Client: The target is a bacterial Bro-N domain-containing protein: MDTHLAVFEGKQIRKLMHHGEWWFSVTDICTVLTESPDGGAYWRKLKQRLLEEGSQVVTFCHGLKLEASDGKKYETDCANTEGVFRIIQSIP

The starting nanobody, numbered sequentially along its chain, is: QVQLVESGGGLVQAGGSLRLSCAASGFTYSILYRAWYRQAPGKEREWVAAIIEILNSTKYADSVKGRFTISRDNAKNTVYLQMNSLKPEDTAVYYCYVLLRGKYWGQGTQVTVSA

Predicted starting complex, target first:
């Protein structure tokens, strides 16, 4: 329900509690870990590649409503801790 | 200027323990993802353990769960891999890895586990 932030040394990743575990914004993960100026664009490209390759990594992602900077909630691809590790390991 | 320097490898008998260290220097941004990989002769490099700072989370490969522990000392910008109950199949070159606006690898440290 409520959007929370994981914060470390000036970087932020949105998260929410969903079915008893934390789920994290995949686009925020991409923003903090890559050179991409646009984590959403980075994730769309990576997601497309993973789907084309038949990877099971995307099955760890679920669309969840997260609050954006404008105060509105938008459906955003999120992953639990296991999914985040798998996505990071898939970064080319 | 970015460097990852592993140390702590060596020869040990099965059942023994080793502690690997990876000191990072030259990074101008906070390191958010640190991992250990290993590569045995004739095999592909495989992931062993990782820590995601901002999630305060660790993960281990099934083959090392319960035996290996990844930890960190942020004041020293160093990540550790405590390896207990070592087996001959753990023999490999162990590499430190950082993902932060690029992929960075250490030089590797040899771990040899004798029967």
């Amino acid at each position: 329900m409520d959007t929370h932030l994981a914060v470390f040394e000036g970087k932020q990743i949105r998260k929410l509690m969903h079915h008893g575990e934390w789920w994290f914004s995949v686009t925020d993960i991409c923003t903090v870990l890559t050179e991409s100026p646009d984590g959403g664009a980075y994730w769309r490209k990576l997601k497309q590649r993973l789907l084309e390759e038949g990877s099971q990594v995307v099955t760890f992602c679920h669309g969840l409503k997260l609050e954006a900077s404008d105060g509105k909630k938008y459906e955003t691809d999120c992953a639990n801790t296991e999914g985040v590790f798998r996505i990071i390991q898939s970064i080319p | 200027q970015v460097q990852l320097v592993e140390s702590g490898g060596g020869l040990v008998q099965a059942g023994g323990s080793l502690r690997l260290s990876c000191a990072a220097s030259g990074f101008t941004y906070s390191i958010l993802y640190r991992a250990w990989y290993r590569q045995a002769p004739g095999k592909e490099r495989e992931w062993v353990a990782a820590i995601i700072e901002i999630l305060n989370s660790t993960k281990y490969a099934d083959s090392v769960k319960g035996r290996f522990t990844i930890s960190r000392d942020n004041a020293k910008n160093t990540v550790y891999l405590q390896m207990n109950s070592l087996k001959p199949e753990d023999t490999a070159v162990y590499y430190c890895y950082v993902l932060l606006r690029g992929k960075y690898w250490g030089q590797g440290t040899q771990v040899t586990v004798s029967a």

Consultant: All structures and outcomes here are computational predictions, judged at the binding interface, rather than measurements.

Client: What does Y33T/L100K do to the nanobody?

Consultant: Y33 in CDR1 rests against target F85 and I88, while L100 in CDR3 only grazes target V32 and L33. This mutant ranks lower than the starting design. The pose shifts, T33 keeps only F85, and K100 finds no steady partner. Threonine may be too small to cover the hydrophobic patch, though either substitution could be responsible.

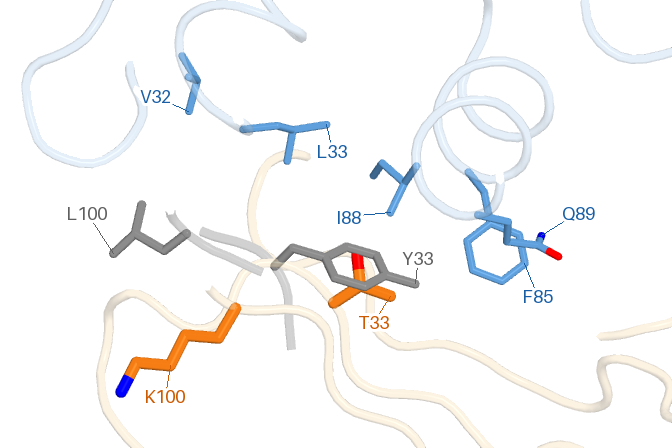
Y33T/L100K near target V32, L33, F85, I88 and Q89, with old side chains gray, new ones orange and target residues blue. Only one of the repeated predictions is pictured each time, with dashes for its possible hydrogen bonds; only those that persist from model to model count as bonds in the text.

Client: What about L99I?

Consultant: L99 in CDR3 lies against target L33 and I91. The mutant is predicted to bind worse. I99 only brushes target L33 and I88, so branching closer to the backbone seems to fit less snugly in this setting.

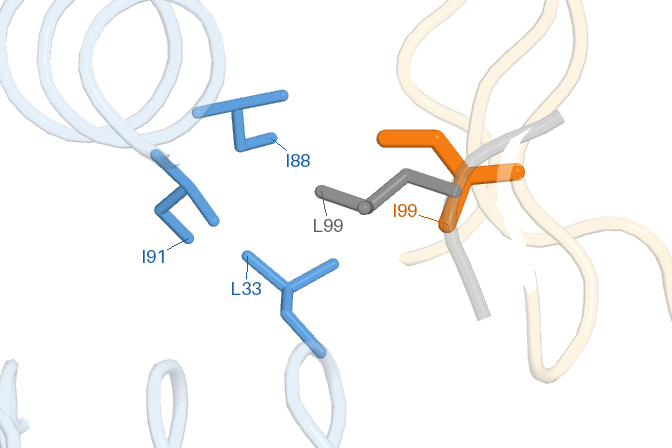
L99I beside target L33, I88 and I91.

Client: And S30M/I52R/L100Y/G102E?

Consultant: S30 in CDR1 contacts target F8 and hydrogen-bonds to E9, and I52 in CDR2 sits on target F85 and I88. L100 and G102 make only glancing contacts. The mutant is expected to be a much weaker binder, and the prediction cannot place it reliably. Putting arginine against a hydrophobic patch is a plausible cause, but the substitutions cannot be separated.

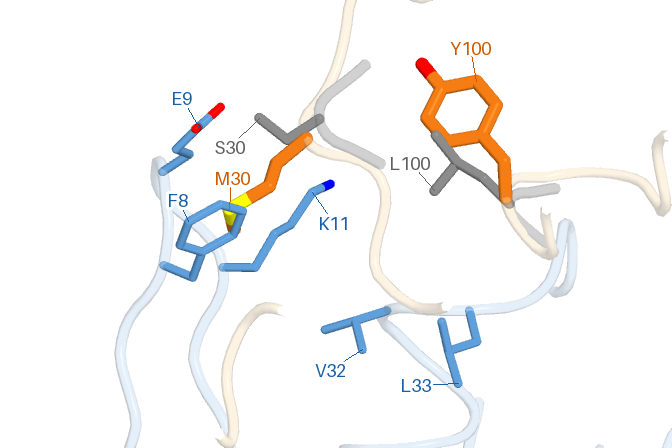
S30M and L100Y laid onto the earlier design's pose, near target F8, E9, K11, V32 and L33.

Client: How does I54T/L55F/S57T/K59D fare in CDR2?

Consultant: I54 nestles among target A6, V7, F8, K11, Q12 and I13. L55 touches target F24 and V84, S57 touches F85, and K59 forms a salt bridge with E82. The mutant ranks far lower. F55 and T57 still find contacts, but T54 hardly reaches the target strands and D59 loses the bridge. Lost hydrophobic packing and an acid placed near target E82 probably both hurt.

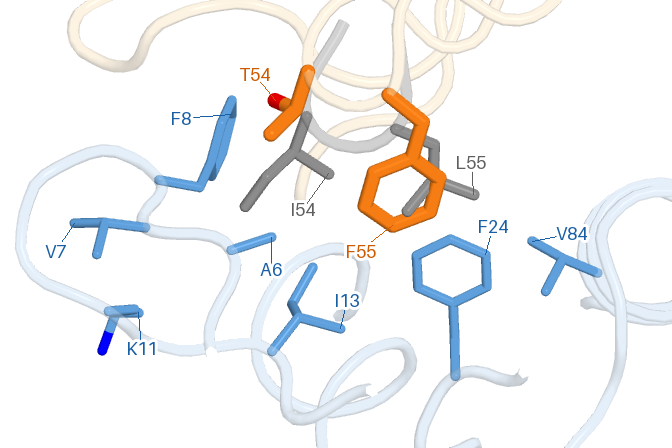
I54T and L55F with target A6, V7, F8, K11, I13, F24 and V84.

Client: What happens with E53S?

Consultant: E53 in CDR2 leans on target F8. The mutant is predicted to bind better and becomes the parent sequence. S53 keeps that contact, and the nanobody's S30 gains a hydrogen bond to the backbone of target E9. Removing a negative charge from beside an aromatic ring, with acidic E9 nearby, may let the loops settle.

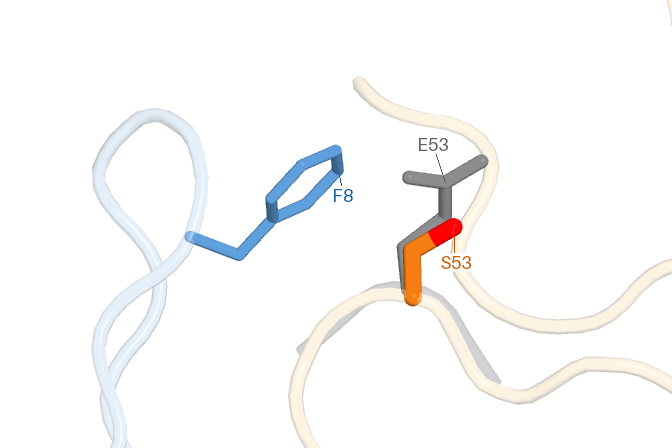
E53S against target F8.

Client: What about L100Q/R101G in CDR3?

Consultant: L100 skims target V32 and L33. R101 makes a backbone-to-backbone hydrogen bond with target L33 and touches E35, but lies near the like-charged K11. This mutant is expected to be a stronger binder, so it is the new parent sequence. Q100 hydrogen-bonds to target E35 and the backbone of target V32, while G101 preserves the L33 bond. New polar bonds and relief of repulsion could both contribute.

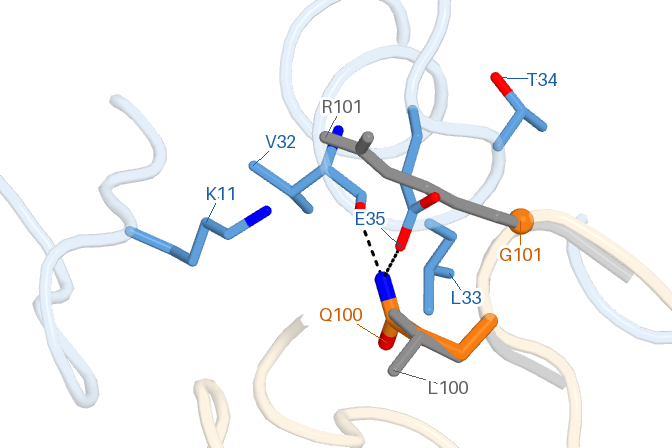
L100Q/R101G near target K11, V32, L33, T34 and E35.

Client: And Y33K?

Consultant: Y33 still covers target F85 and I88. The mutant is predicted to bind far worse, with no dependable binding arrangement. This substitution stands alone, so the position clearly matters in the model. Lysine presumably brings a charge where the target needs a broad, largely nonpolar surface.

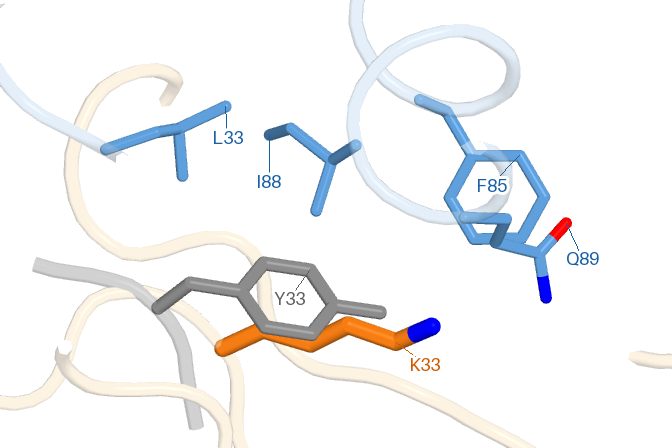
Y33K with target L33, F85, I88 and Q89.

Client: What does S53F/Q100M do?

Consultant: S53 touches target F8, and Q100 holds its hydrogen bonds to target V32 and E35. The mutant ranks lower than the parent sequence. F53 still meets F8, but M100 merely brushes the target. Methionine cannot replace the amide's hydrogen bonds, which is a likely explanation, although F53 may share the cost.

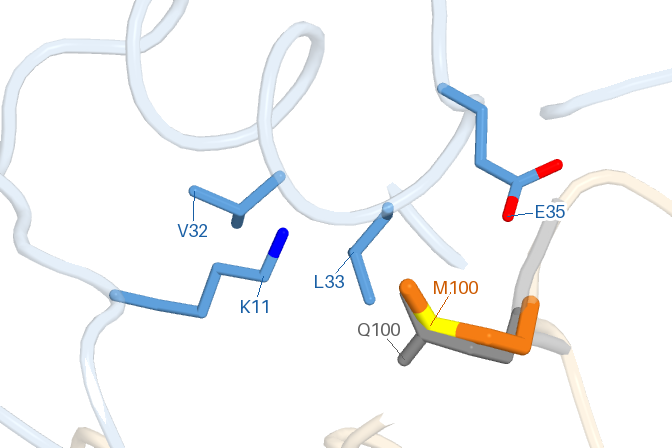
Q100M beside target K11, V32, L33 and E35.

Client: What about L99I in the current parent sequence?

Consultant: Here L99 contacts just target I91. The mutant ranks about the same, and the parent sequence stays. I99 trades I91 for target L33, apparently an even exchange. The same substitution ranks lower in the starting design, so its effect seems to depend on the surrounding residues.

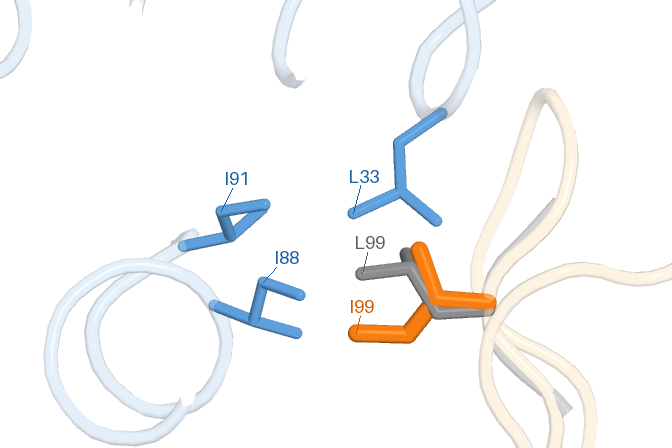
L99I with target L33, I88 and I91.

Client: How about L32H/Y33F/I54Y/G101A?

Consultant: The nanobody's L32 in CDR1 touches target F8, K11, V32 and L33. Y33 covers target F85 and I88, I54 fits against the strands, and G101 bonds to the backbone of target L33. A much weaker binder is expected. F33 and A101 keep their predecessors' contacts, but H32 loses K11 and L33. Y54 bonds to the F8 backbone yet leaves A6, V7, K11 and Q12, and Q100 loses its bond to target E35. Poorly fitting rings at 32 and 54 are plausible causes.

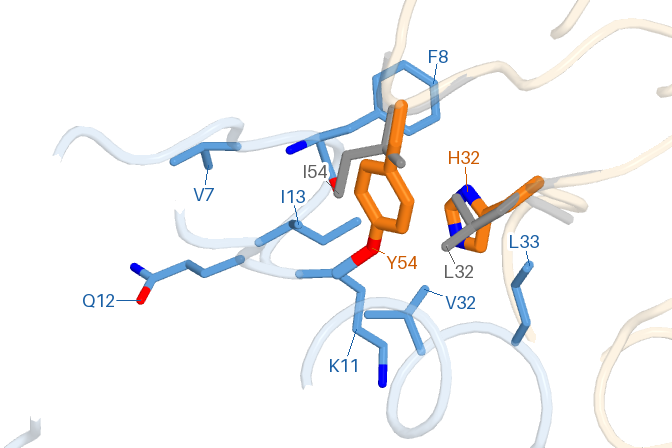
I54Y and L32H among target V7, F8, K11, Q12, I13, V32 and L33.

Client: And Y29S/L32V/L55I/L99I?

Consultant: Y29 in CDR1 rests on target E35, and L32 has the contacts just described. L55 meets target F24 and V84, and L99 meets I91. The mutant ranks higher and takes over as the parent sequence. S29 hydrogen-bonds to target K11 and E35, and framework N74 gains a bond to target E9 as S30 loses one. The nanobody's V32 and I99 each touch target L33, while I55 keeps the leucine's partners. The added polar bonds may explain the gain, though no single substitution can take the credit.

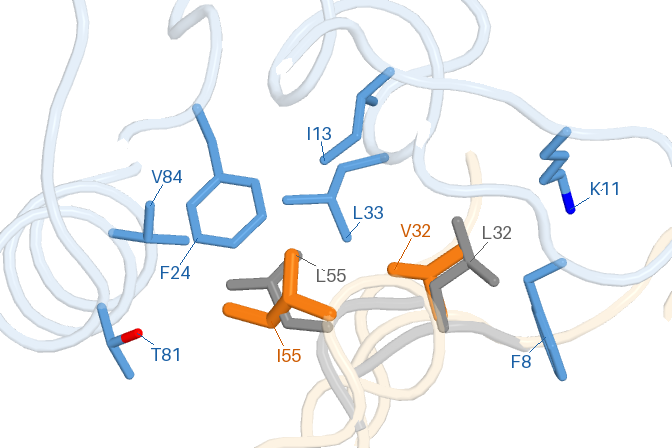
L32V and L55I near target F8, K11, F24, L33, V84 and their neighbors.

Client: What does T58S change?

Consultant: T58 in CDR2 is only just in reach of target F85. The mutant is predicted to bind about as well, and is not carried forward. S58 is equally peripheral, so the missing methyl group probably matters little. The bond from N74 to target E9 disappears without evident cost.

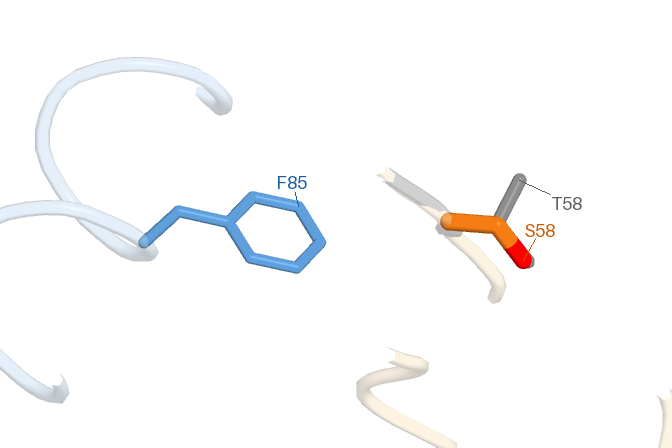
T58S beside target F85.

Client: What about S53T/I54F/K59H/I99Q?

Consultant: S53 touches target F8, I54 lies along the strands, K59 pairs with target E82, and I99 touches target L33. This mutant is predicted to bind worse. T53 and Q99 retain their partners, but H59 loses the salt bridge. F54 keeps target F8 and I13 while giving up A6, K11 and Q12 for I29 and V32. The missing bridge and the displaced packing are both likely contributors.

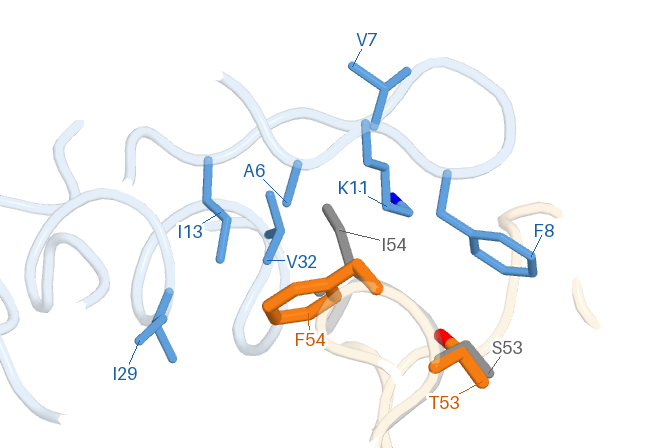
I54F and S53T with target A6, V7, F8, K11, I13, I29 and V32.

Client: And I52L?

Consultant: I52 sits on target F85 and I88. The ranking is essentially unchanged, so the parent sequence keeps isoleucine. L52 reaches the same two residues, suggesting that this spot accepts either shape of aliphatic side chain.

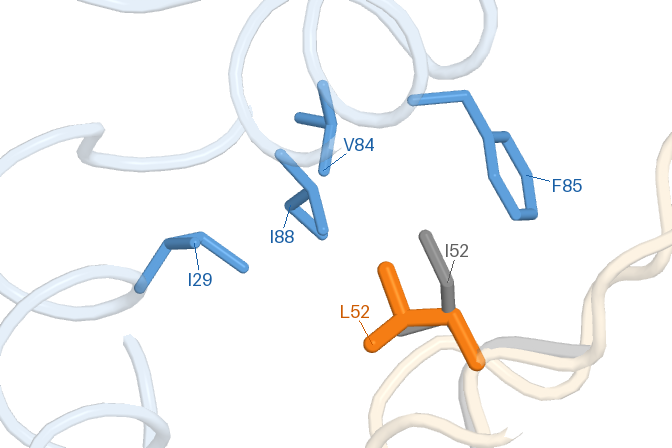
I52L near target I29, V84, F85 and I88.

Client: How does S30I/I31P/S53N/I54L fare?

Consultant: S30 touches target F8 and E9, and now hydrogen-bonds to K11. I31 grazes target F8, S53 rests on it, and I54 occupies its site on the strands. The mutant ranks far lower. I30 loses the K11 bonds, and S29 loses its bond to target E35. L54 slips toward target I29 and V32, keeping only I13 of its former partners. P31 and N53 contact F8 much as before, though proline could distort CDR1. Disrupted hydrogen bonding and packing probably add up.

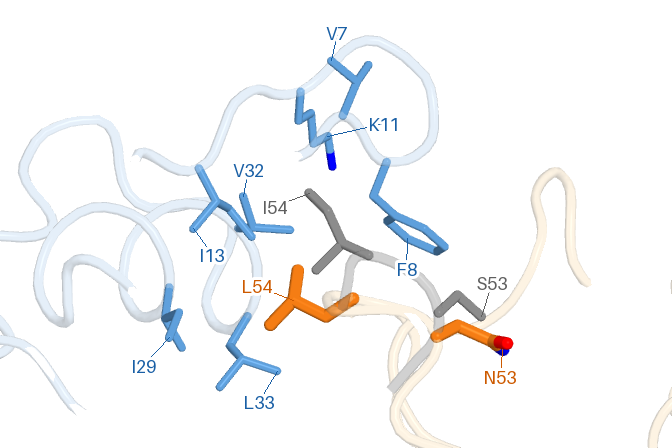
I54L and S53N among target V7, F8, K11, I13, I29, V32 and L33.

Client: What does I54Y do by itself?

Consultant: I54 contacts target A6, F8, K11, Q12 and I13. The mutant is expected to be a weaker binder. Y54 gains target V32 but loses A6 and Q12, and hydrogen bonds elsewhere are reshuffled. This isolated substitution suggests that isoleucine's compact, branched shape suits the strands better than a large ring.

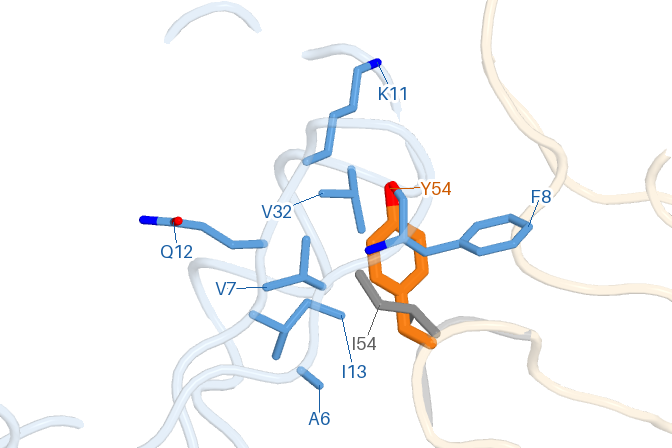
I54Y with target A6, V7, F8, K11, Q12, I13 and V32.

Client: Which design is best overall?

Consultant: It is the parent sequence carrying Y29S/L32V/E53S/L55I/L99I/L100Q/R101G, which ranks far higher than the start and has a confidently predicted interface: QVQLVESGGGLVQAGGSLRLSCAASGFTSSIVYRAWYRQAPGKEREWVAAIISIINSTKYADSVKGRFTISRDNAKNTVYLQMNSLKPEDTAVYYCYVIQGGKYWGQGTQVTVSA

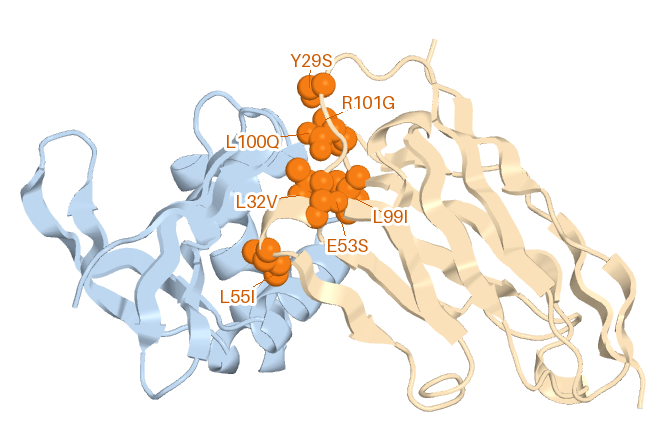
The whole final complex, with the target pale blue, the nanobody pale orange and side chains that differ from the start as orange spheres.

Client: So what does this target want from a binder?

Consultant: The predictions favor a hydrophobic core with well-placed polar groups around it. The nanobody's Y33 and an isoleucine or leucine at 52 cover the target helix bearing F85 and I88. Isoleucine at 54 fits the strands around target F8 and I13, and every mutant replacing it ranks lower, whether with a polar, aromatic or leucine side chain. Aliphatic residues at 55 meet target F24 and V84, and those at 32 and 99 meet target L33.

Around that core, the predictions favor serines at 29 and 30 for bonding to target K11, with S29 also reaching E35, and serine over glutamate at 53. Q100 bonds to target V32 and E35, G101 supplies a backbone bond to L33, K59 pairs with E82, and K103 bonds to the backbone of I91 and P92. Several of these preferences rest on combined substitutions and are less certain.

The predictions argue against lysine at 33 and tyrosine at 54. More tentatively, they disfavor a charge at 52, losing the positive charge at 59, and hydrophobic replacements for the hydrogen-bonding residues at 30 and 100.